Nanobody substitutions against oyster glutaredoxin-2

The target is mitochondrial glutaredoxin-2 from Ostreidae, possibly one domain of it: MFRKNILSLKEFVMGLSSSRVPATLNHPQAKYVQQAVAQNCVVIFSKTTCPFCVQTKEIFRNLGVPYEAVELNNHPNGQDIQNYLGEVTKAKTVPRVFINGACIGGASDTKTLHKSGRLLELVSKCHNPQIEQVRS

The starting nanobody, numbered sequentially along its chain: QVQLQESGGGLVQSGGSLRLSCAASRNISAFPWFGWYRQAPGNQRELVASIAKDGNIHYVDSVKGRFTISRDIAENTVYLQMNSLNPEDTAVYYCKGLLFEGNRAVHYWGKGTQVTVSS

Backbone model:
Amino acid sequence: MFRKNILSLKEFVMGLSSSRVPATLNHPQAKYVQQAVAQNCVVIFSKTTCPFCVQTKEIFRNLGVPYEAVELNNHPNGQDIQNYLGEVTKAKTVPRVFINGACIGGASDTKTLHKSGRLLELVSKCHNPQIEQVRS
Amino acid sequence: QVQLQESGGGLVQSGGSLRLSCAASRNISAFPWFGWYRQAPGNQRELVASIAKDGNIHYVDSVKGRFTISRDIAENTVYLQMNSLNPEDTAVYYCKGLLFEGNRAVHYWGKGTQVTVSS
């Protein structure tokens, strides 16, 4: 099932350049990344030693917004995950931040959205994870 | 169950002031974000002002310098101070709160309060 057009192209272009994780990629880590960003409103692909990752987590923590951090330097498949993120988001740097399944960028993008008041507007559009609910 | 209740609307002359209140049935310090929206007849509901848990504030251009959003945790209330009102500010004003229940973002809306600005 492809969800490429859950958000209209115009809605993505209005506020930021972002890409959703494609469901059809055969990269070894595609399913892992797809599940992580589908199951959590905010996902931060991170390294525990990265100051920009710490700053980004601090923004969400101070806002009271839960996030799932995937610490690539401690993850057994971390390099493969990072390579995949580079392919689909056009940057391999950490942090790589996803809200509601769409990449918003890195630390500077997160700060910019926060200062403009747009960060929490994006968070407010997160849906309940539809992990195991296949009936109405 | 969370409830939001707006109050403070009414009829006011152009140039006047009103202070809207949004009382919450749950501790407002738990909410990452509150927003005031307004809806004029025939229009879509639009954001006017917002305040984040960490104090970050946003206003739309049409109200900057005239409206002030604030909160009082002890009174469990979010406020919108509206100064220098003009007839184009006439609308139903709604409070919206964002909360997380686990990983699920949940939106709570008040029922609205009418603001009418006469010329």
């Amino acid at each position: 099932m492809f969800r490429k057009n859950i958000l209209s192209l115009k809605e993505f272009v209005m506020g930021l350049s972002s890409s959703r994780v494609p469901a059809t990629l055969n990269h070894p880590q595609a399913k892992y990344v797809q599940q992580a960003v589908a199951q959590n409103c905010v996902v931060i692909f991170s390294k525990t030693t990265c100051p920009f990752c710490v700053q980004t987590k601090e923004i969400f923590r101070n806002l009271g917004v839960p996030y799932e951090a995937v610490e690539l330097n401690n993850h057994p498949n971390g390099q493969d995950i990072q390579n995949y993120l580079g392919e689909v988001t056009k940057a391999k740097t950490v942090p790589r931040v996803f809200i509601n399944g769409a990449c918003i960028g890195g630390a500077s993008d997160t700060k910019t959205l926060h200062k403009s008041g747009r960060l929490l507007e994006l968070v407010s559009k997160c849906h309940n994870p539809q992990i195991e609910q296949v009936r109405s | 169950q969370v409830q939001l209740q707006e109050s403070g609307g009414g009829l006011v002359q152009s140039g006047g002031s009103l202070r809207l209140s949004c009382a919450a049935s749950r501790n407002i310090s738990a909410f990452p974000w509150f927003g005031w929206y307004r809806q004029a007849p025939g229009n879509q509901r639009e954001l006017v002002a917002s305040i984040a848990k960490d104090g970050n504030i946003h206003y739309v251009d049409s109200v900057k310098g005239r409206f002030t959003i604030s909160r009082d945790i002890a009174e469990n209330t979010v406020y919108l101070q509206m100064n220098s009102l003009n007839p184009e500010d006439t609308a139903v004003y709604y409070c919206k709160g964002l909360l997380f229940e686990g990983n699920r973002a949940v939106h709570y809306w008040g029922k609205g309060t009418q603001v009418t600005v006469s010329s």

All structures and binding effects here are computed predictions, not measurements.

Q: Do D to Q at position 54, L to D at 98 and H to V at 107 together damage predicted binding?

A: They do, severely. Originally, D54 in CDR2 hydrogen-bonds to target H114 and rests against target L63, while L98 and H107 in CDR3 meet target S124. The variant has no reliable pose, and no single substitution can be blamed.

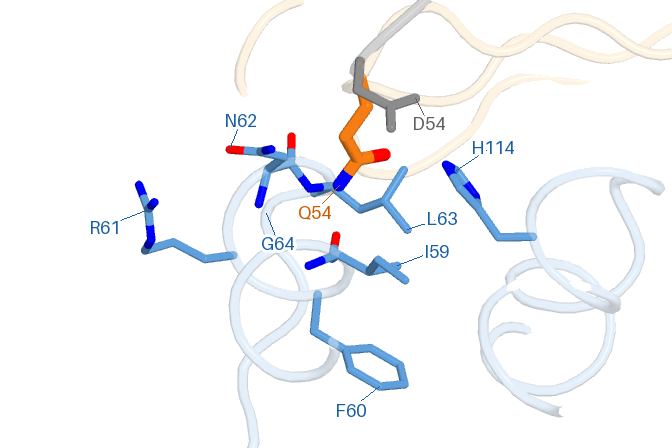
D to Q at 54, overlaid on the earlier pose near target L63 and H114, with the old side chain gray, the new orange and target residues blue. Here and below, any dashes link polar atoms that lie close in one sampled model; only those that persist from model to model count as bonds in the text.

Q: Is H to I at position 58 worth pursuing?

A: Yes, predicted binding is far better, making this the current lead. Either CDR2 side chain only grazes target S116 and G117, so local contacts do not explain the gain. The pose shifts, however: binder N103 now hydrogen-bonds to the target's Q39 backbone and packs against its N40, and binder R104 meets target H127.

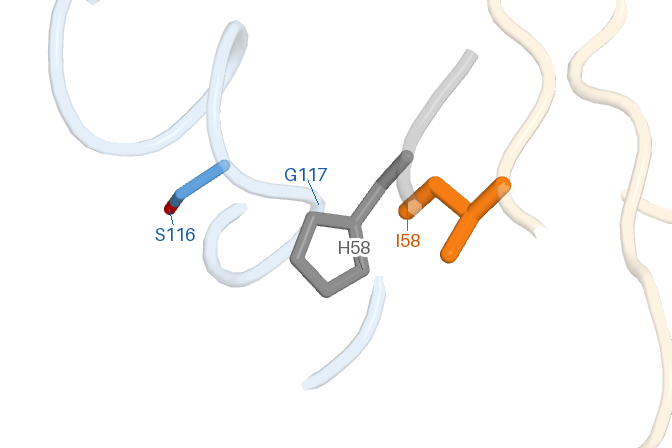
H to I at 58, with target S116 and G117.

Q: Does D to S at position 54 raise, lower or preserve predicted binding?

A: It lowers it sharply. D54 lies against target N62 and L63 and hydrogen-bonds to target H114, whereas the serine variant finds no dependable pose. Aspartate's charge and geometry probably suit that histidine.

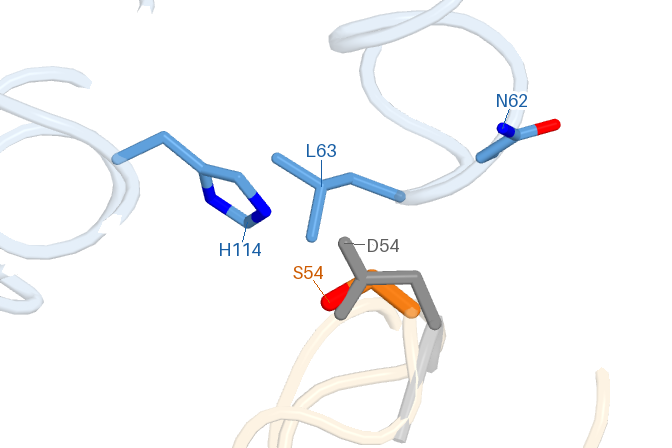
D to S at 54, overlaid on the earlier pose near target N62, L63 and H114.

Q: Does N to Q at position 103 harm modelled binding?

A: It doesn't; binding is predicted to improve, and this becomes the current lead. The CDR3 residue stays against target N40, but its hydrogen bond moves from the target's Q39 backbone to its C41 backbone. The longer amide may reach a better-placed partner.

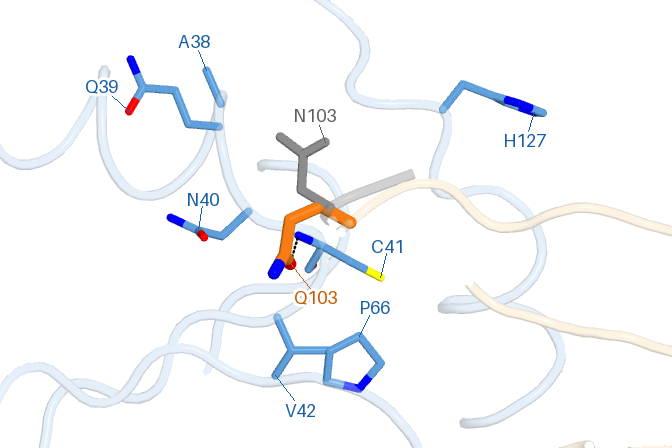
N to Q at 103, with target Q39, N40 and C41.

Q: Is F to L at position 100 promising for binding?

A: No, it is predicted to bind worse. F100 in CDR3 covers a hydrophobic patch formed by target C41, V65, P66 and V123. Leucine misses C41 and probably fills the patch less fully. New contacts elsewhere with target H114, S116 and H127 do not compensate.

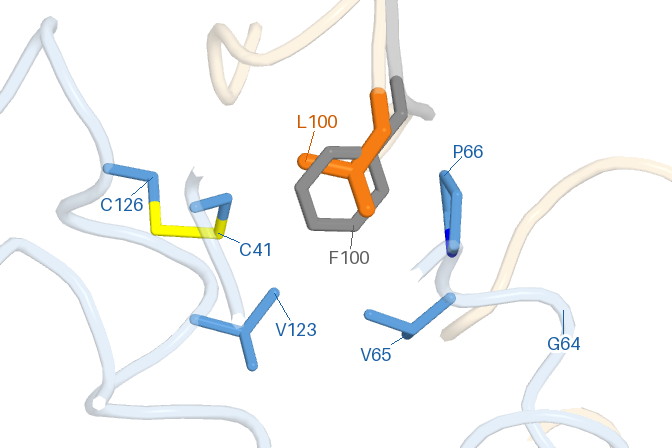
F to L at 100, with target C41, V65, P66 and V123.

Q: Is computed binding higher, lower or preserved with P to T at position 32?

A: It is roughly preserved, and the current lead stays. P32 in CDR1 rests on target V65. Threonine instead meets target L63 and hydrogen-bonds to the backbone there and at G64. Even with added CDR3 contacts to target P66 and N128, the exchange appears even.

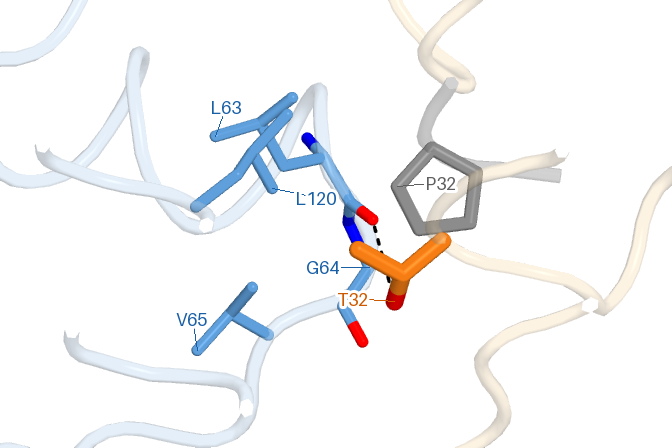
P to T at 32, with target L63, G64 and V65.

Q: Does K to Y at position 53 damage predicted binding?

A: It does, badly. Both CDR2 side chains lie against target L63, so the contacts leave this unexplained. Losing lysine's charge or flexibility might matter.

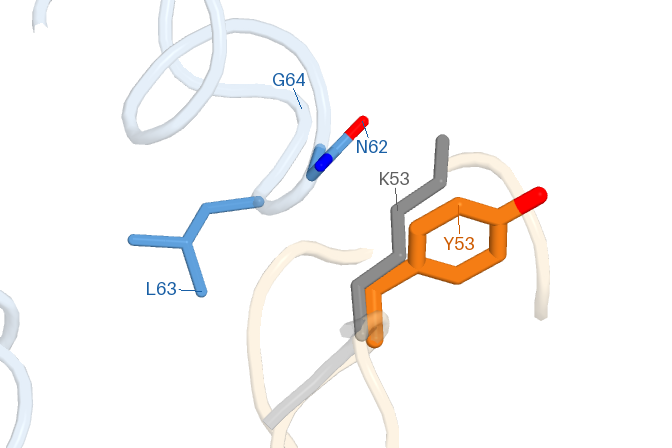
K to Y at 53, with target N62, L63 and G64.

Q: Does A to I at position 105 merit pursuing?

A: No, modelled binding is far worse. A105 in CDR3 nestles against target S124 and C126, forming a backbone-to-backbone hydrogen bond with C126. Isoleucine reaches target V123 but loses that bond and the S124 contact, while binder Q103 stops packing against target N40. Extra bulk probably pushes the backbones apart.

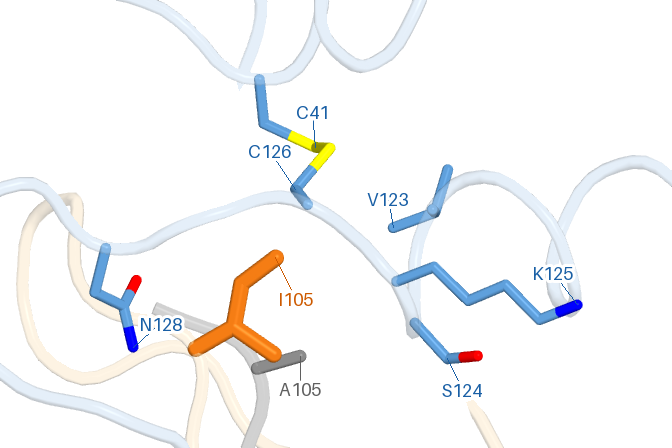
A to I at 105, with target V123, S124 and C126.

Q: Do D to Q at position 54, G to D at 102 and A to V at 105 raise, lower or preserve predicted binding?

A: They lower it greatly. Q54 lacks the hydrogen bond to target H114, V105 meets target C41 instead of S124 and C126, and D102 has no stable contact where glycine brushed target P66. The pose shifts toward new contacts with target G117, R118 and S124, while binder P32, K53 and F100 each lose contact with a former partner. The substitutions' individual effects cannot be separated.

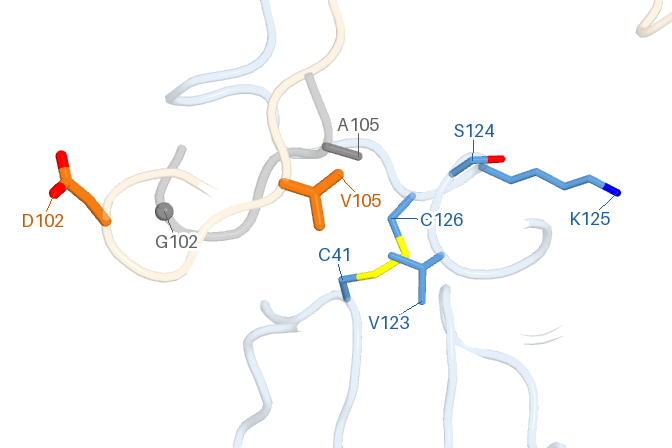
A to V at 105 and G to D at 102, with target C41, S124 and C126.

Q: Do D to V at position 54, N to A at 56 and F to M at 100 impair computed binding?

A: They do, heavily, leaving no credible pose. V54 and A56 lack the polar groups with which D54 bonds to target H114 and N56 to its backbone, and methionine lacks the ring that covers the hydrophobic patch. Any of these could contribute.

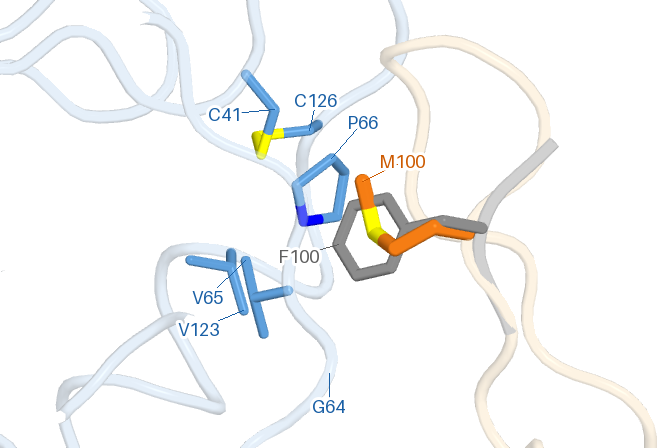
F to M at 100, overlaid on the earlier pose near target C41, V65, P66 and V123.

Q: Is combining W to A at position 33, N to L at 56 and H to L at 107 worthwhile?

A: Yes, it is predicted to bind better and becomes the current lead. A33 in CDR1 keeps tryptophan's contact with target L120. L56 trades a hydrogen bond to the target's H114 backbone for packing against H114 and K115. L107 gives up a bond to the target's S124 backbone and only skims that residue. The nonpolar packing at 56 may help, but no variant isolates it.

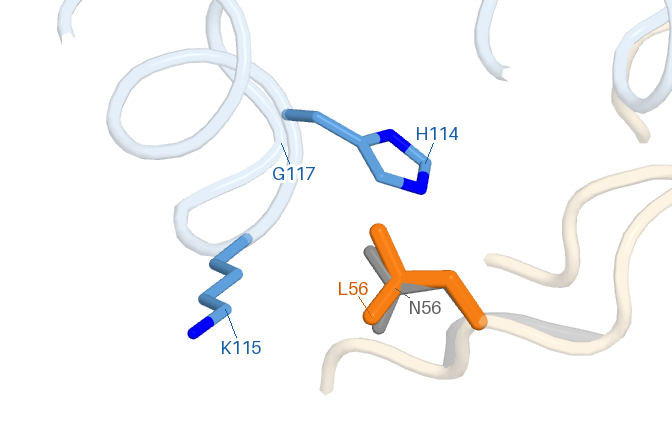
N to L at 56, with target H114 and K115.

Q: Does P to A at position 32 raise, lower or preserve modelled binding?

A: It roughly preserves it, so proline stays. Alanine only brushes target L63, V65 and L120, while binder Q103 gains target P66 and binder R104 loses target H127. Proline's packing against target V65 seems dispensable.

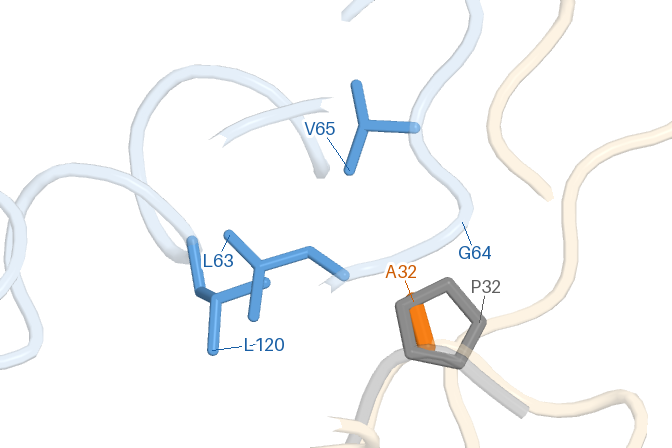
P to A at 32, with target L63, V65 and L120.

Q: Do P to A at position 32, K to G at 53 and L to N at 107 hurt predicted binding?

A: They do. A32 and G53 make only glancing contact around target L63, although N107 restores a hydrogen bond to the target's S124 backbone and binder R104 gains target N128. Since A32 alone is neutral, lost packing at 53 is a plausible but unproven cause.

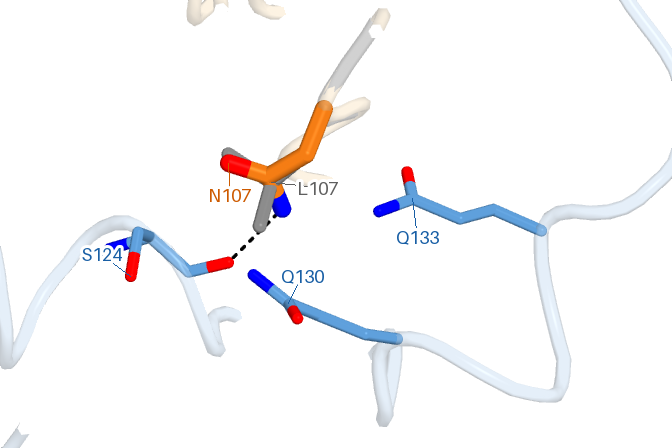
L to N at 107 near target S124, with the old binder overlaid on the new pose.

Q: Is A to W at position 105 worth taking further?

A: No, predicted binding is far worse, with no trustworthy pose. As with isoleucine, there is probably too little room where alanine sits against target S124 and C126.

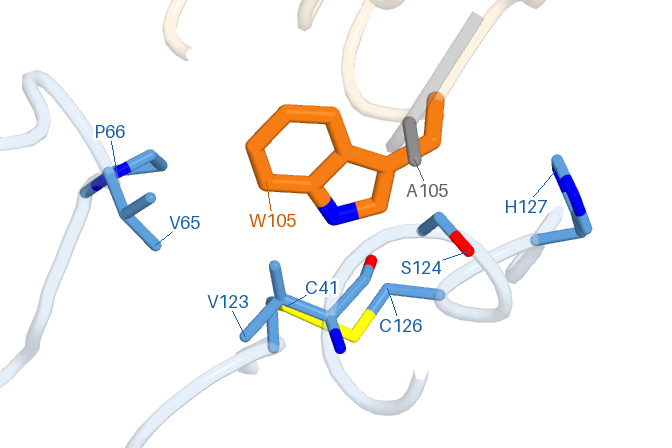
A to W at 105, overlaid on the earlier pose near target S124 and C126.

Q: Do F to V at position 100, R to K at 104 and A to L at 105 raise, lower or preserve computed binding?

A: They lower it steeply. V100 retains only target P66, K104 loses target H127, and L105 meets target C41 and V123 without the backbone bond to C126. Binder Q103 also loses target N40 and C41. The disruption is spread across CDR3, with no single cause isolated.

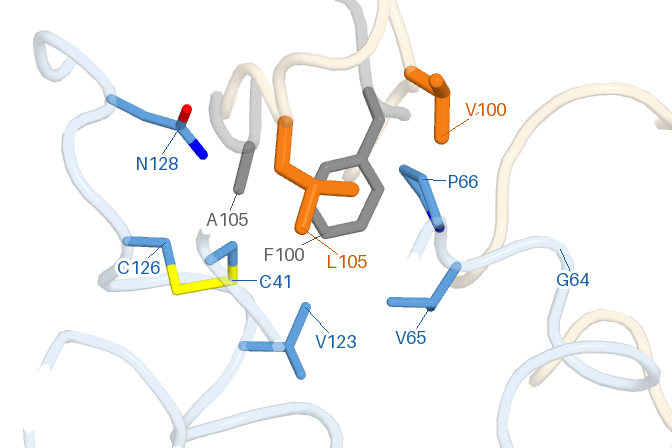
A to L at 105 and F to V at 100, with target C41, P66, V123 and C126.

The best design carries A33, L56, I58, Q103 and L107. It has a confidently modelled interface and is predicted to bind far better than the start.

Its sequence is: QVQLQESGGGLVQSGGSLRLSCAASRNISAFPAFGWYRQAPGNQRELVASIAKDGLIIYVDSVKGRFTISRDIAENTVYLQMNSLNPEDTAVYYCKGLLFEGQRAVLYWGKGTQVTVSS

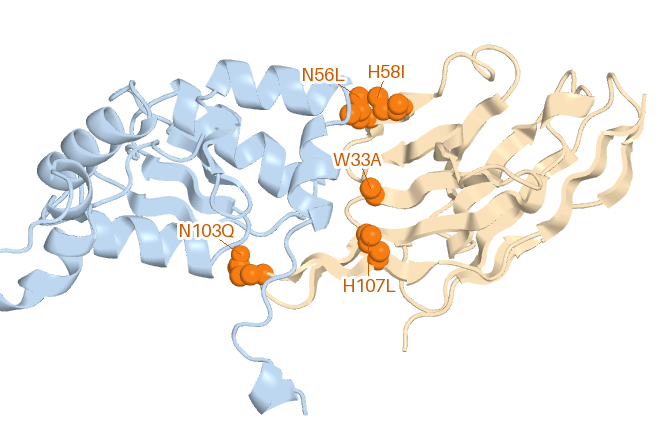
The final complex, with the target pale blue, the binder pale orange and side chains that differ from the start as orange spheres.

The predictions favor aspartate at 54 to hydrogen-bond with target H114, phenylalanine at 100 to cover target C41, V65, P66 and V123, and a small alanine at 105, whose backbone pairs with target C126. Around these, they favor glutamine at 103 to reach the target's C41 backbone, isoleucine over histidine at 58, and lysine at 53 against target L63. A33, L56 and L107 are supported only as a set, while position 32 tolerates proline, threonine or alanine. They argue against replacing D54, shrinking F100, enlarging A105 or putting tyrosine at 53.